A glutamate in a loop just past the end of a strand marked this site, offering a binder both a charged side chain and free backbone. Beside the strand lay a helix. The target was a molybdopterin synthase sulfur carrier subunit from Bacteroidota, possibly one domain of it, and the binder was a nanobody. Every structure and outcome here was computed, and no affinity was measured.

The target sequence: MELLIFGSLTDIIGKNSLVLEAPNNTEQLKKSLLEQYPGLAQAHYFLAINKIMVHDNQPLQEGDVVALMPAFSGG

The starting nanobody: QVQLVESGGGLVQAGGSLRLSCAASRRLSEDDGMAWFRQAPGKEREFVAKIRWGRGSTTYGDSVKGRFTISRDKGKNTVYLQMDSLKPEDTAVYYCAANALYIKSDSAEYYSYWGQGTQVTVSS

Predicted complex (target, then binder):
């Protein structure tokens, strides 16, 4: 699975992309990301799986491309 | 936060075996990556082996493939490195490392948690 990181999230994670074995689902991915990168606790972001924005828990597969997108508060 | 404690290092003759252990201070999750790295004097840290906690997927460095085996015991919250057919060039401080994602790169930069290391010395 490829993880693409955008905007201010790159400052927190220190990378533009990661290649990893897919977690089982997006909730597990979020938990693992927060554990690995505690600075995400102060960030608002959403996920897109294969260019489709998701808001609820979704399964993940090894071929997926997941984007971490910062949530903008205007401007 | 996780604390990692290595044990099992020591002095062994070439051709011998050692088993290293790494105990984690908290229960590990399905997607946690556990790894062994080593560093000999005057050399950069070298990837040895990694295991995905949940699925048990493993990867080995080329220099140890076929001689070393990484494994885990979920009940003991512990990762092992079985080192067989040891050579003098295996002499190093061995470090246990962890991250919360199973990243396919072998680079040490992806690991957030590190043990203090255990010395392995292989005499000829």
């Amino acid at each position: 699975m490829e993880l693409l990181i955008f905007g201010s999230l790159t400052d927190i994670i220190g990378k533009n992309s990661l290649v990893l074995e897919a977690p089982n689902n997006t909730e597990q991915l979020k938990k693992s990301l927060l554990e690995q990168y505690p600075g995400l606790a102060q960030a608002h972001y959403f996920l897109a799986i294969n260019k489709i924005m998701v808001h609820d828990n979704q399964p993940l597969q090894e071929g997926d491309v997941v984007a971490l997108m910062p949530a903008f508060s205007g401007g | 936060q996780v604390q990692l404690v290595e044990s099992g290092g020591g002095l062994v003759q070439a051709g011998g075996s050692l088993r290293l252990s790494c105990a984690a201070s908290r229960r590990l999750s399905e997607d946690d990556g556990m790894a062994w790295f080593r560093q000999a004097p005057g050399k950069e840290r070298e990837f040895v082996a990694k295991i995905r906690w949940g699925r048990g997927s493993t990867t080995y460095g080329d220099s140890v493939k076929g001689r070393f085996t990484i494994s885990r015991d979920k009940g003991k919250n512990t990762v092992y490195l079985q080192m067989d057919s040891l050579k003098p060039e295996d002499t190093a401080v061995y470090y246990c490392a962890a991250n919360a994602l199973y990243i396919k790169s072998d680079s040490a930069e992806y690991y957030s948690y590190w043990g203090q290391g255990t010395q392995v010395t292989v005499s000829s």

Numbering ran sequentially along each chain, not by an antibody scheme. The binder's CDR2 met that glutamate, the target's Glu21, while CDR3 paired with the target's backbone at Val19 and Glu21 and reached the helix at Ser32, Glu35 and Gln36. Each step edited the binder and was compared with the best design so far, the reference.

The first step was R52H in CDR2, where arginine had packed and formed a salt bridge with the target's Glu21 and hydrogen-bonded to its Ala22 backbone. Computed binding held level, and the reference stayed. Histidine kept only the packing, but the binder's Arg55 switched from the target's Glu62 to Glu21, perhaps compensating.

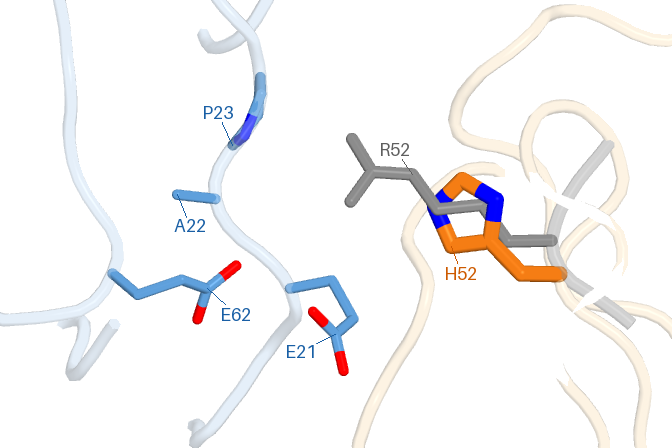
R52H by the target's Glu21, Ala22, Pro23 and Glu62, with the old side chain gray, the new one orange and target residues blue. Each close-up shows one of several predicted models, with close polar atoms joined by dashes; the description keeps to bonds found in a majority of the models.

Y111F removed the hydroxyl from a CDR3 tyrosine that had no steady target contact. The predicted effect was positive, and this became the reference. Phenylalanine made no steady contact either, so the contacts did not explain the gain.

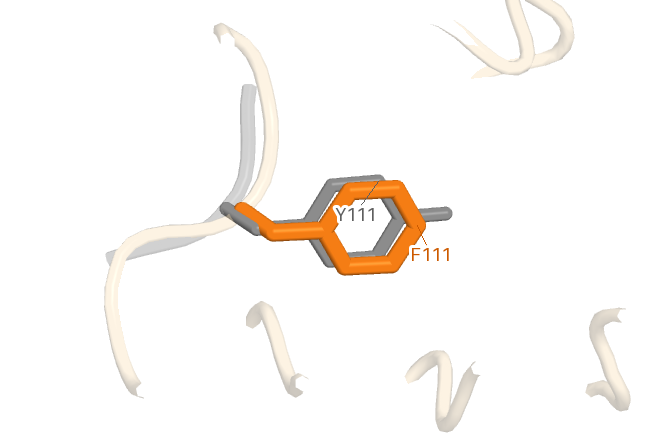
Y111F, with no target residue near enough to draw.

Y102F and S112N came together in CDR3. Tyr102 had packed on the target's Glu21 and paired with its backbone, while Ser112 had hydrogen-bonded to the target's Gln36. The pair outperformed in silico and was kept. Phe102 preserved the old contacts, and Asn112 added a bond to the Gln36 backbone, a plausible but unisolated cause.

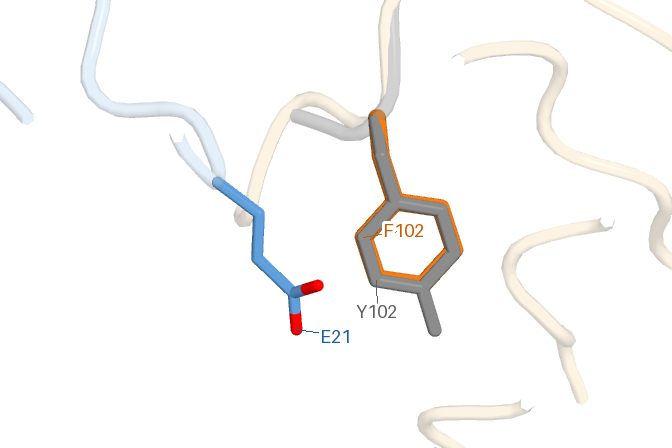
Y102F beside the target's Glu21.

The next step combined D31L, L101I, Y110V and Y113A. On the target, Asp31 of CDR1 had touched Pro23 and Ser32; Leu101, Ser32, Leu33 and Gln36; Tyr110, Lys15, Leu18 and Gln36; and Tyr113, Glu35. A large predicted loss followed. Leu31 lost the Ser32 hydrogen bond, Ile101 lost Leu33 and Gln36, Val110 kept only a backbone bond, and Ala113 lost contact. Blame could not be divided.

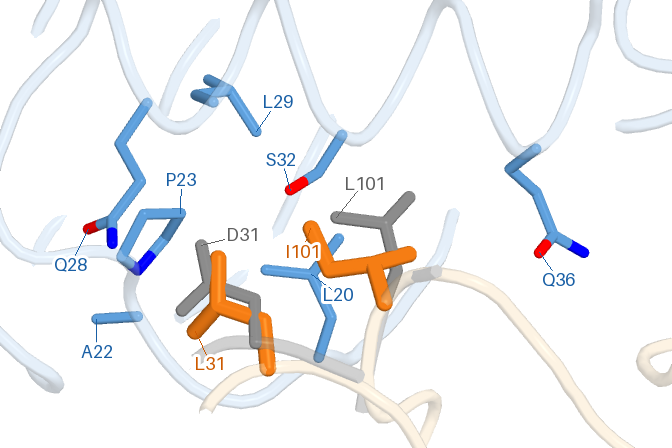
L101I and D31L near the target's Leu20, Pro23, Gln28, Ser32 and Gln36.

R55T shortened the CDR2 arginine that had bonded to the target's Ala22 backbone and formed a salt bridge with its Glu62. Computed binding went down. Threonine merely grazed the target's Glu21, probably lacking the reach and charge for either former partner.

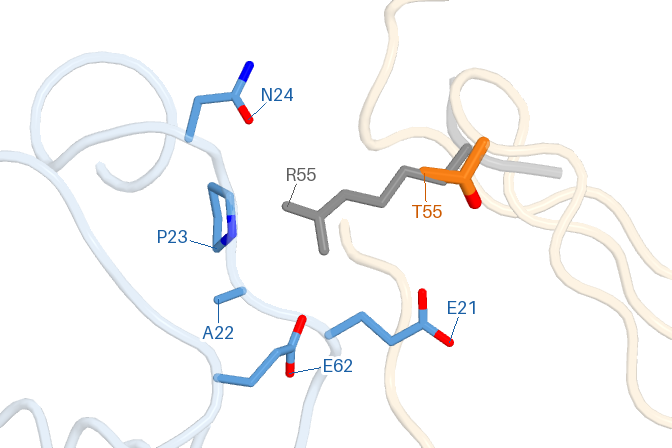
R55T by the target's Glu21, Ala22 and Glu62.

R55K changed the same arginine, alongside F102L at the ring resting on the target's Glu21. This variant was far inferior by the score. Leu102 kept the ring's contacts, but Lys55 found no steady partner. Positive charge alone may not replace arginine's branched hydrogen-bonding tip, though the lost ring could also have mattered.

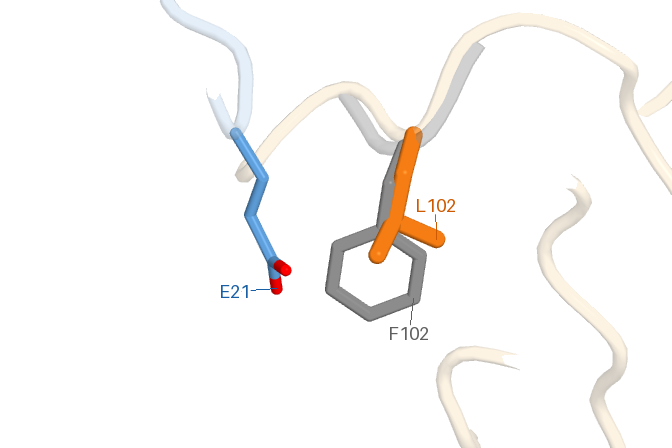
F102L against the target's Glu21.

R52F, F102Y, K104I and N112L followed. Arg52 and Phe102 had both engaged the target's Glu21, Lys104 its Val19 and Leu20, and Asn112 its Gln36. The predicted effect was strongly negative. Tyr102 and Ile104 preserved their contacts, whereas Phe52 and Leu112 could only pack, making their lost polar bonds the likelier cost.

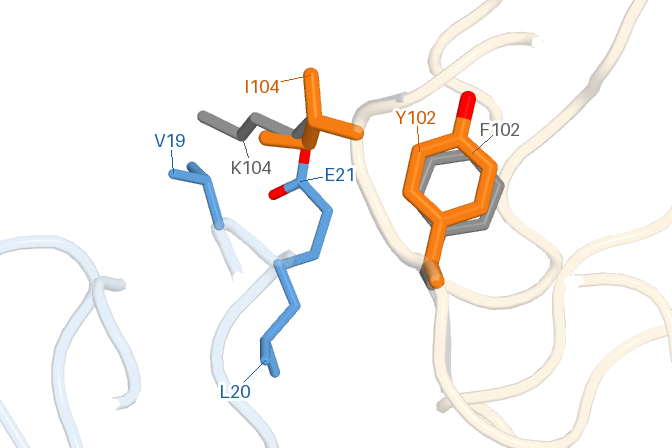
K104I and F102Y along the target's Val19, Leu20 and Glu21.

N99Q lengthened a CDR3 amide that had only brushed the target's Gln36. Computed binding went up, making this the reference. Gln99 remained marginal, but the binder's Leu101 gained packing on the target's Leu20, and Lys104 on Glu21, suggesting an indirect effect on how the loop sat.

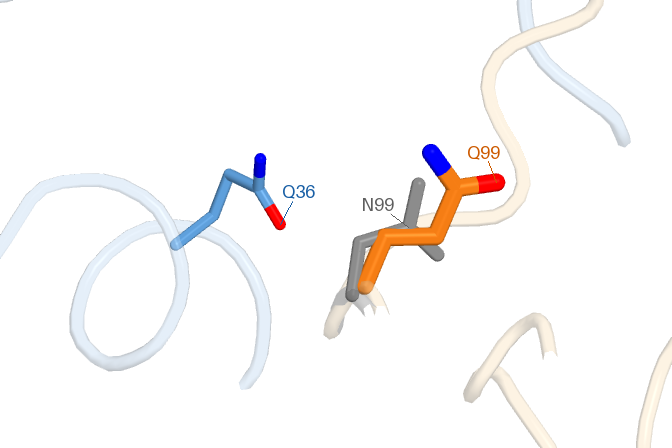
N99Q near the target's Gln36.

L101N put an amide where leucine had packed on the target's Leu20, Ser32, Leu33 and Gln36. It underperformed heavily in silico. The complex could no longer be placed confidently, probably because a polar group suited this partly greasy patch between strand and helix poorly.

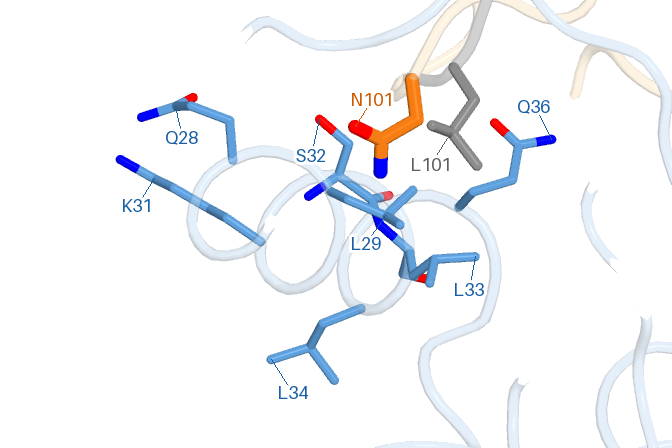
L101N laid onto the earlier design's pose, near the target's Leu29, Ser32, Leu33 and Gln36.

S29G and M34I in CDR1 arrived with K104L and A108E in CDR3. Only Lys104 had steadily touched the target, pairing with the Val19 backbone and packing from Val19 to Glu21. The result was a predicted gain, and all four were carried forward. Leu104 kept the pairing and the packing on Val19 and Leu20, while the others stayed out of contact. Leucine might suit that hydrophobic strand, but no edit was isolated.

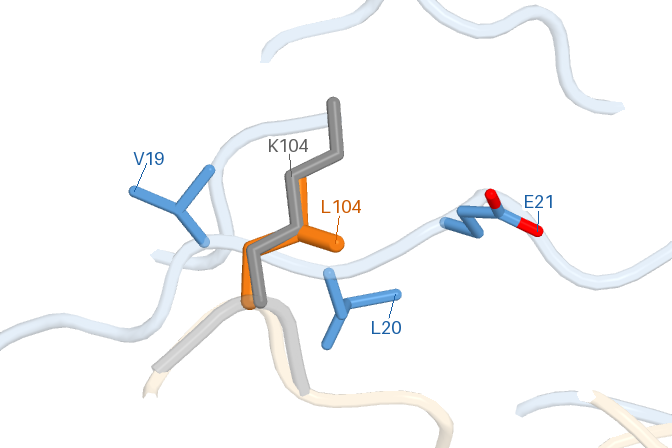
K104L along the target's Val19, Leu20 and Glu21.

R55A and L101S replaced the binder's link to the target's Ala22 and Glu62 and its leucine against the helix. Computed binding fell steeply. No reliable pose emerged, consistent with the earlier single edits at both positions.

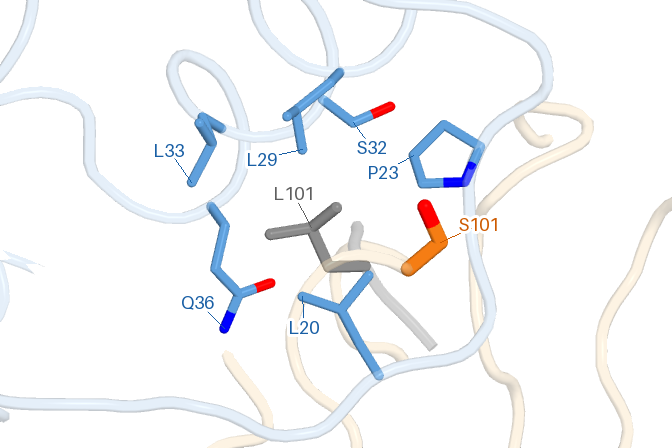
L101S laid onto the earlier design's pose, near the target's Leu20, Ser32, Leu33 and Gln36.

D32G removed a CDR1 negative charge lying close to the target's Glu35, while F102N replaced the ring on its Glu21. The pair was much inferior by the score. Gly32 made no steady contact and Asn102 added a hydrogen bond to Glu21, but the binder's Arg55 lost both partners. Any relief from repulsion was apparently outweighed, perhaps by glycine's flexibility or the missing ring.

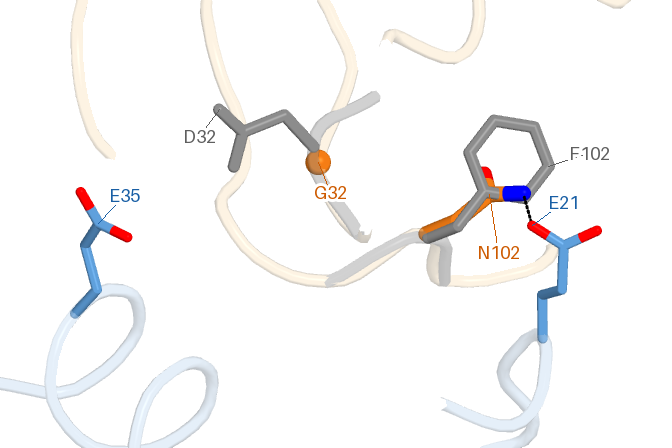
F102N and D32G with the target's Glu21 and Glu35.

Then came D31Y, S57R, F102M and Y110F. Asp31 had touched the target's Pro23 and Ser32, Ser57 and Phe102 its Glu21, and Tyr110 its Lys15, Leu18 and Gln36. The predicted loss was large. Met102 and Phe110 kept their contacts, Arg57 formed a salt bridge with Glu21, and Tyr31 traded Ser32 for Asn24 and Gln28. The binder's Arg52 and Arg55 both lost the target's Ala22, possibly displaced by the added bulk.

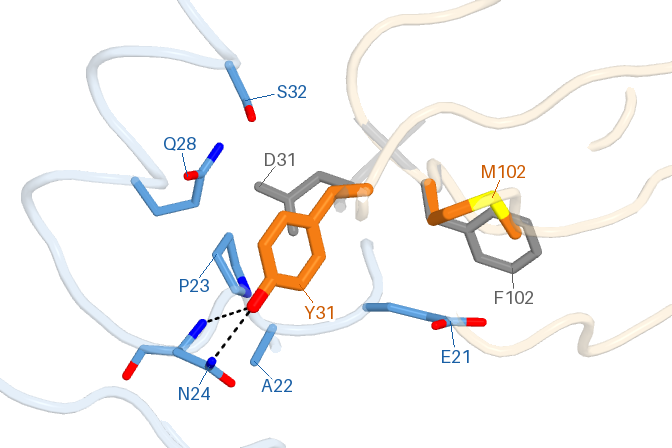
D31Y and F102M near the target's Glu21, Pro23, Asn24, Gln28 and Ser32.

F102Y alone restored the hydroxyl to the ring on the target's Glu21. The predicted effect was neutral, leaving the reference unchanged. Tyrosine made the same contacts, which suggested that the earlier paired gain owed more to S112N.

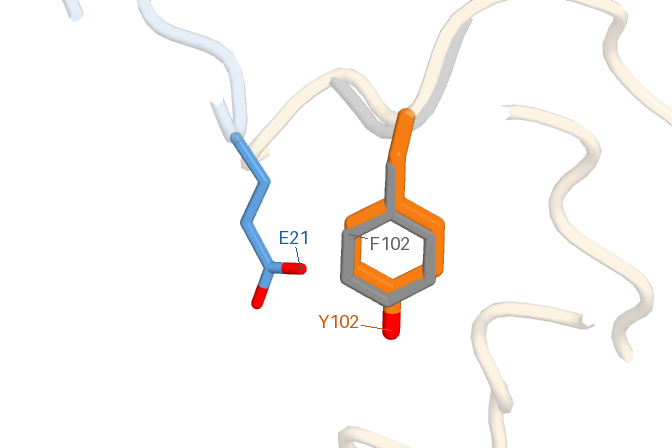
F102Y beside the target's Glu21.

D31W enlarged the aspartate that had packed on the target's Pro23 and Ser32 and hydrogen-bonded to the latter. Computed binding went down sharply. Tryptophan touched Pro23, Asn24 and Gln28 but lost Ser32, and both CDR2 arginines again let go of the target's Ala22. A large ring here seemed to disturb the neighbouring bonds.

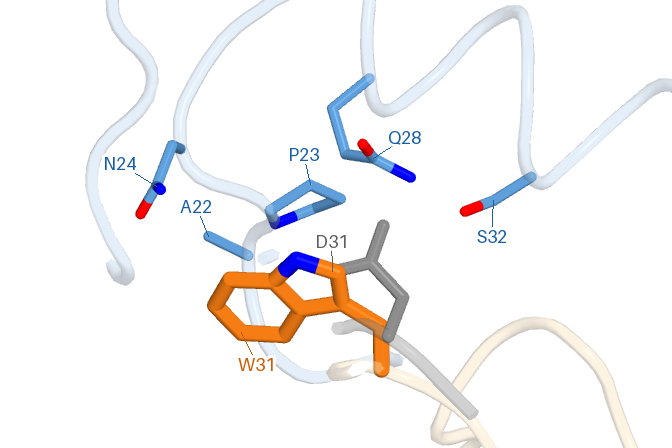
D31W among the target's Ala22, Pro23, Asn24, Gln28 and Ser32.

S57T and Y110A changed the serine bonded to the target's Glu21 and the tyrosine covering its Lys15 and Leu18. They underperformed in silico. Thr57 kept its bond and added packing, whereas Ala110 retained only the backbone bond to the target's Gln36, so the missing ring was the likelier cause.

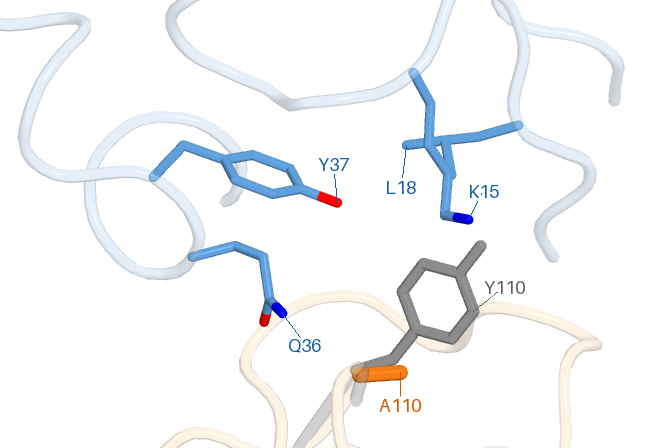
Y110A by the target's Lys15, Leu18, Gln36 and Tyr37.

Q99E charged the glutamine at the fringe of the target's Gln36. It tied by the score and was not adopted. Glutamate stayed equally peripheral, suggesting that length mattered more here than charge.

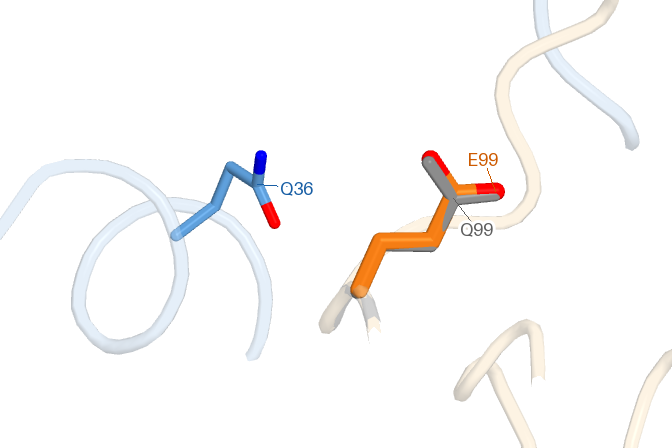
Q99E near the target's Gln36.

D31E and Y110L revisited the aspartate on the target's Pro23 and Ser32 and the tyrosine on its Lys15 and Leu18. The predicted effect was markedly negative. Glu31 exchanged Ser32 for the target's Asn24 backbone, and Leu110 lost the ring's packing. Either change could have been responsible.

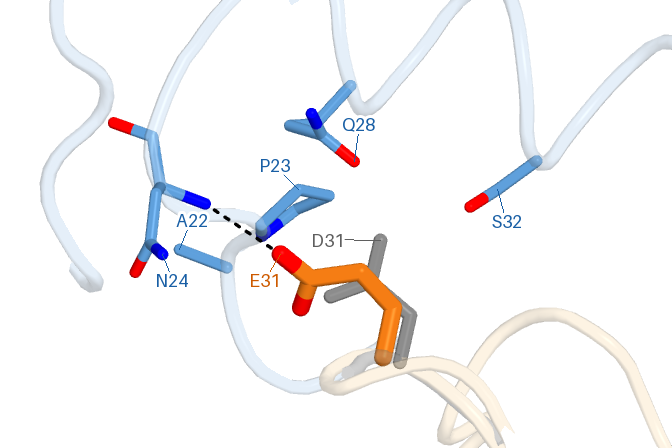
D31E near the target's Pro23, Asn24 and Ser32.

E30D and D31N altered CDR1, where Glu30 had skimmed the target's Asn24 and Asp31 had held its Pro23 and Ser32. Computed binding was about unchanged, and the reference stood. Asp30 only brushed the target's Gln28, while Asn31 kept the Pro23 packing and Ser32 hydrogen bond. Size and hydrogen bonding thus appeared to count for more than charge at position 31.

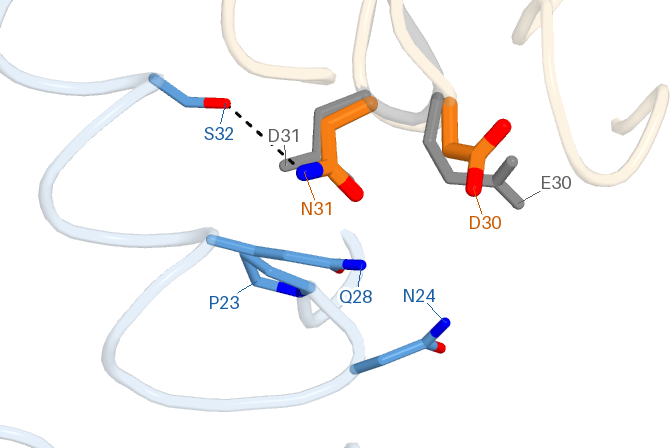
D31N and E30D near the target's Pro23, Asn24, Gln28 and Ser32.

The best design carried S29G, M34I, N99Q, Y102F, K104L, A108E, Y111F and S112N. It was far superior to the start by the score, with a confidently predicted interface.

Its sequence: QVQLVESGGGLVQAGGSLRLSCAASRRLGEDDGIAWFRQAPGKEREFVAKIRWGRGSTTYGDSVKGRFTISRDKGKNTVYLQMDSLKPEDTAVYYCAAQALFILSDSEEYFNYWGQGTQVTVSS

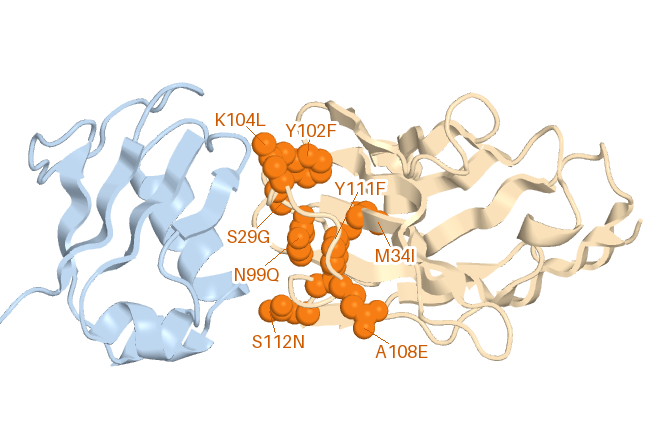
The final complex, with the target pale blue, the binder pale orange and side chains differing from the start as orange spheres.

The predictions favored a binder whose CDR3 paired with the target's backbone at Val19 and Glu21, with leucine at binder position 101 against the helix and phenylalanine or tyrosine at 102. Leucine suited 104, a ring at 110 covered the target's Lys15 and Leu18, and asparagine at 112 bonded to its Gln36, although none of these three was tested alone. Away from close contact, the predictions preferred phenylalanine at 111 and glutamine or glutamate at 99.

Around the target's Glu21 loop, they favored arginine at binder position 55, reaching Ala22 and Glu62, and arginine or histidine at 52. Position 31 was best served by a short polar residue, aspartate or asparagine, bonded to the target's Ser32. The changes to avoid, by these predictions, were polar residues at 101, longer or bulkier ones at 31, replacing Arg55, and removing the rings at 102 or 110, though the rings were only ever removed alongside other edits.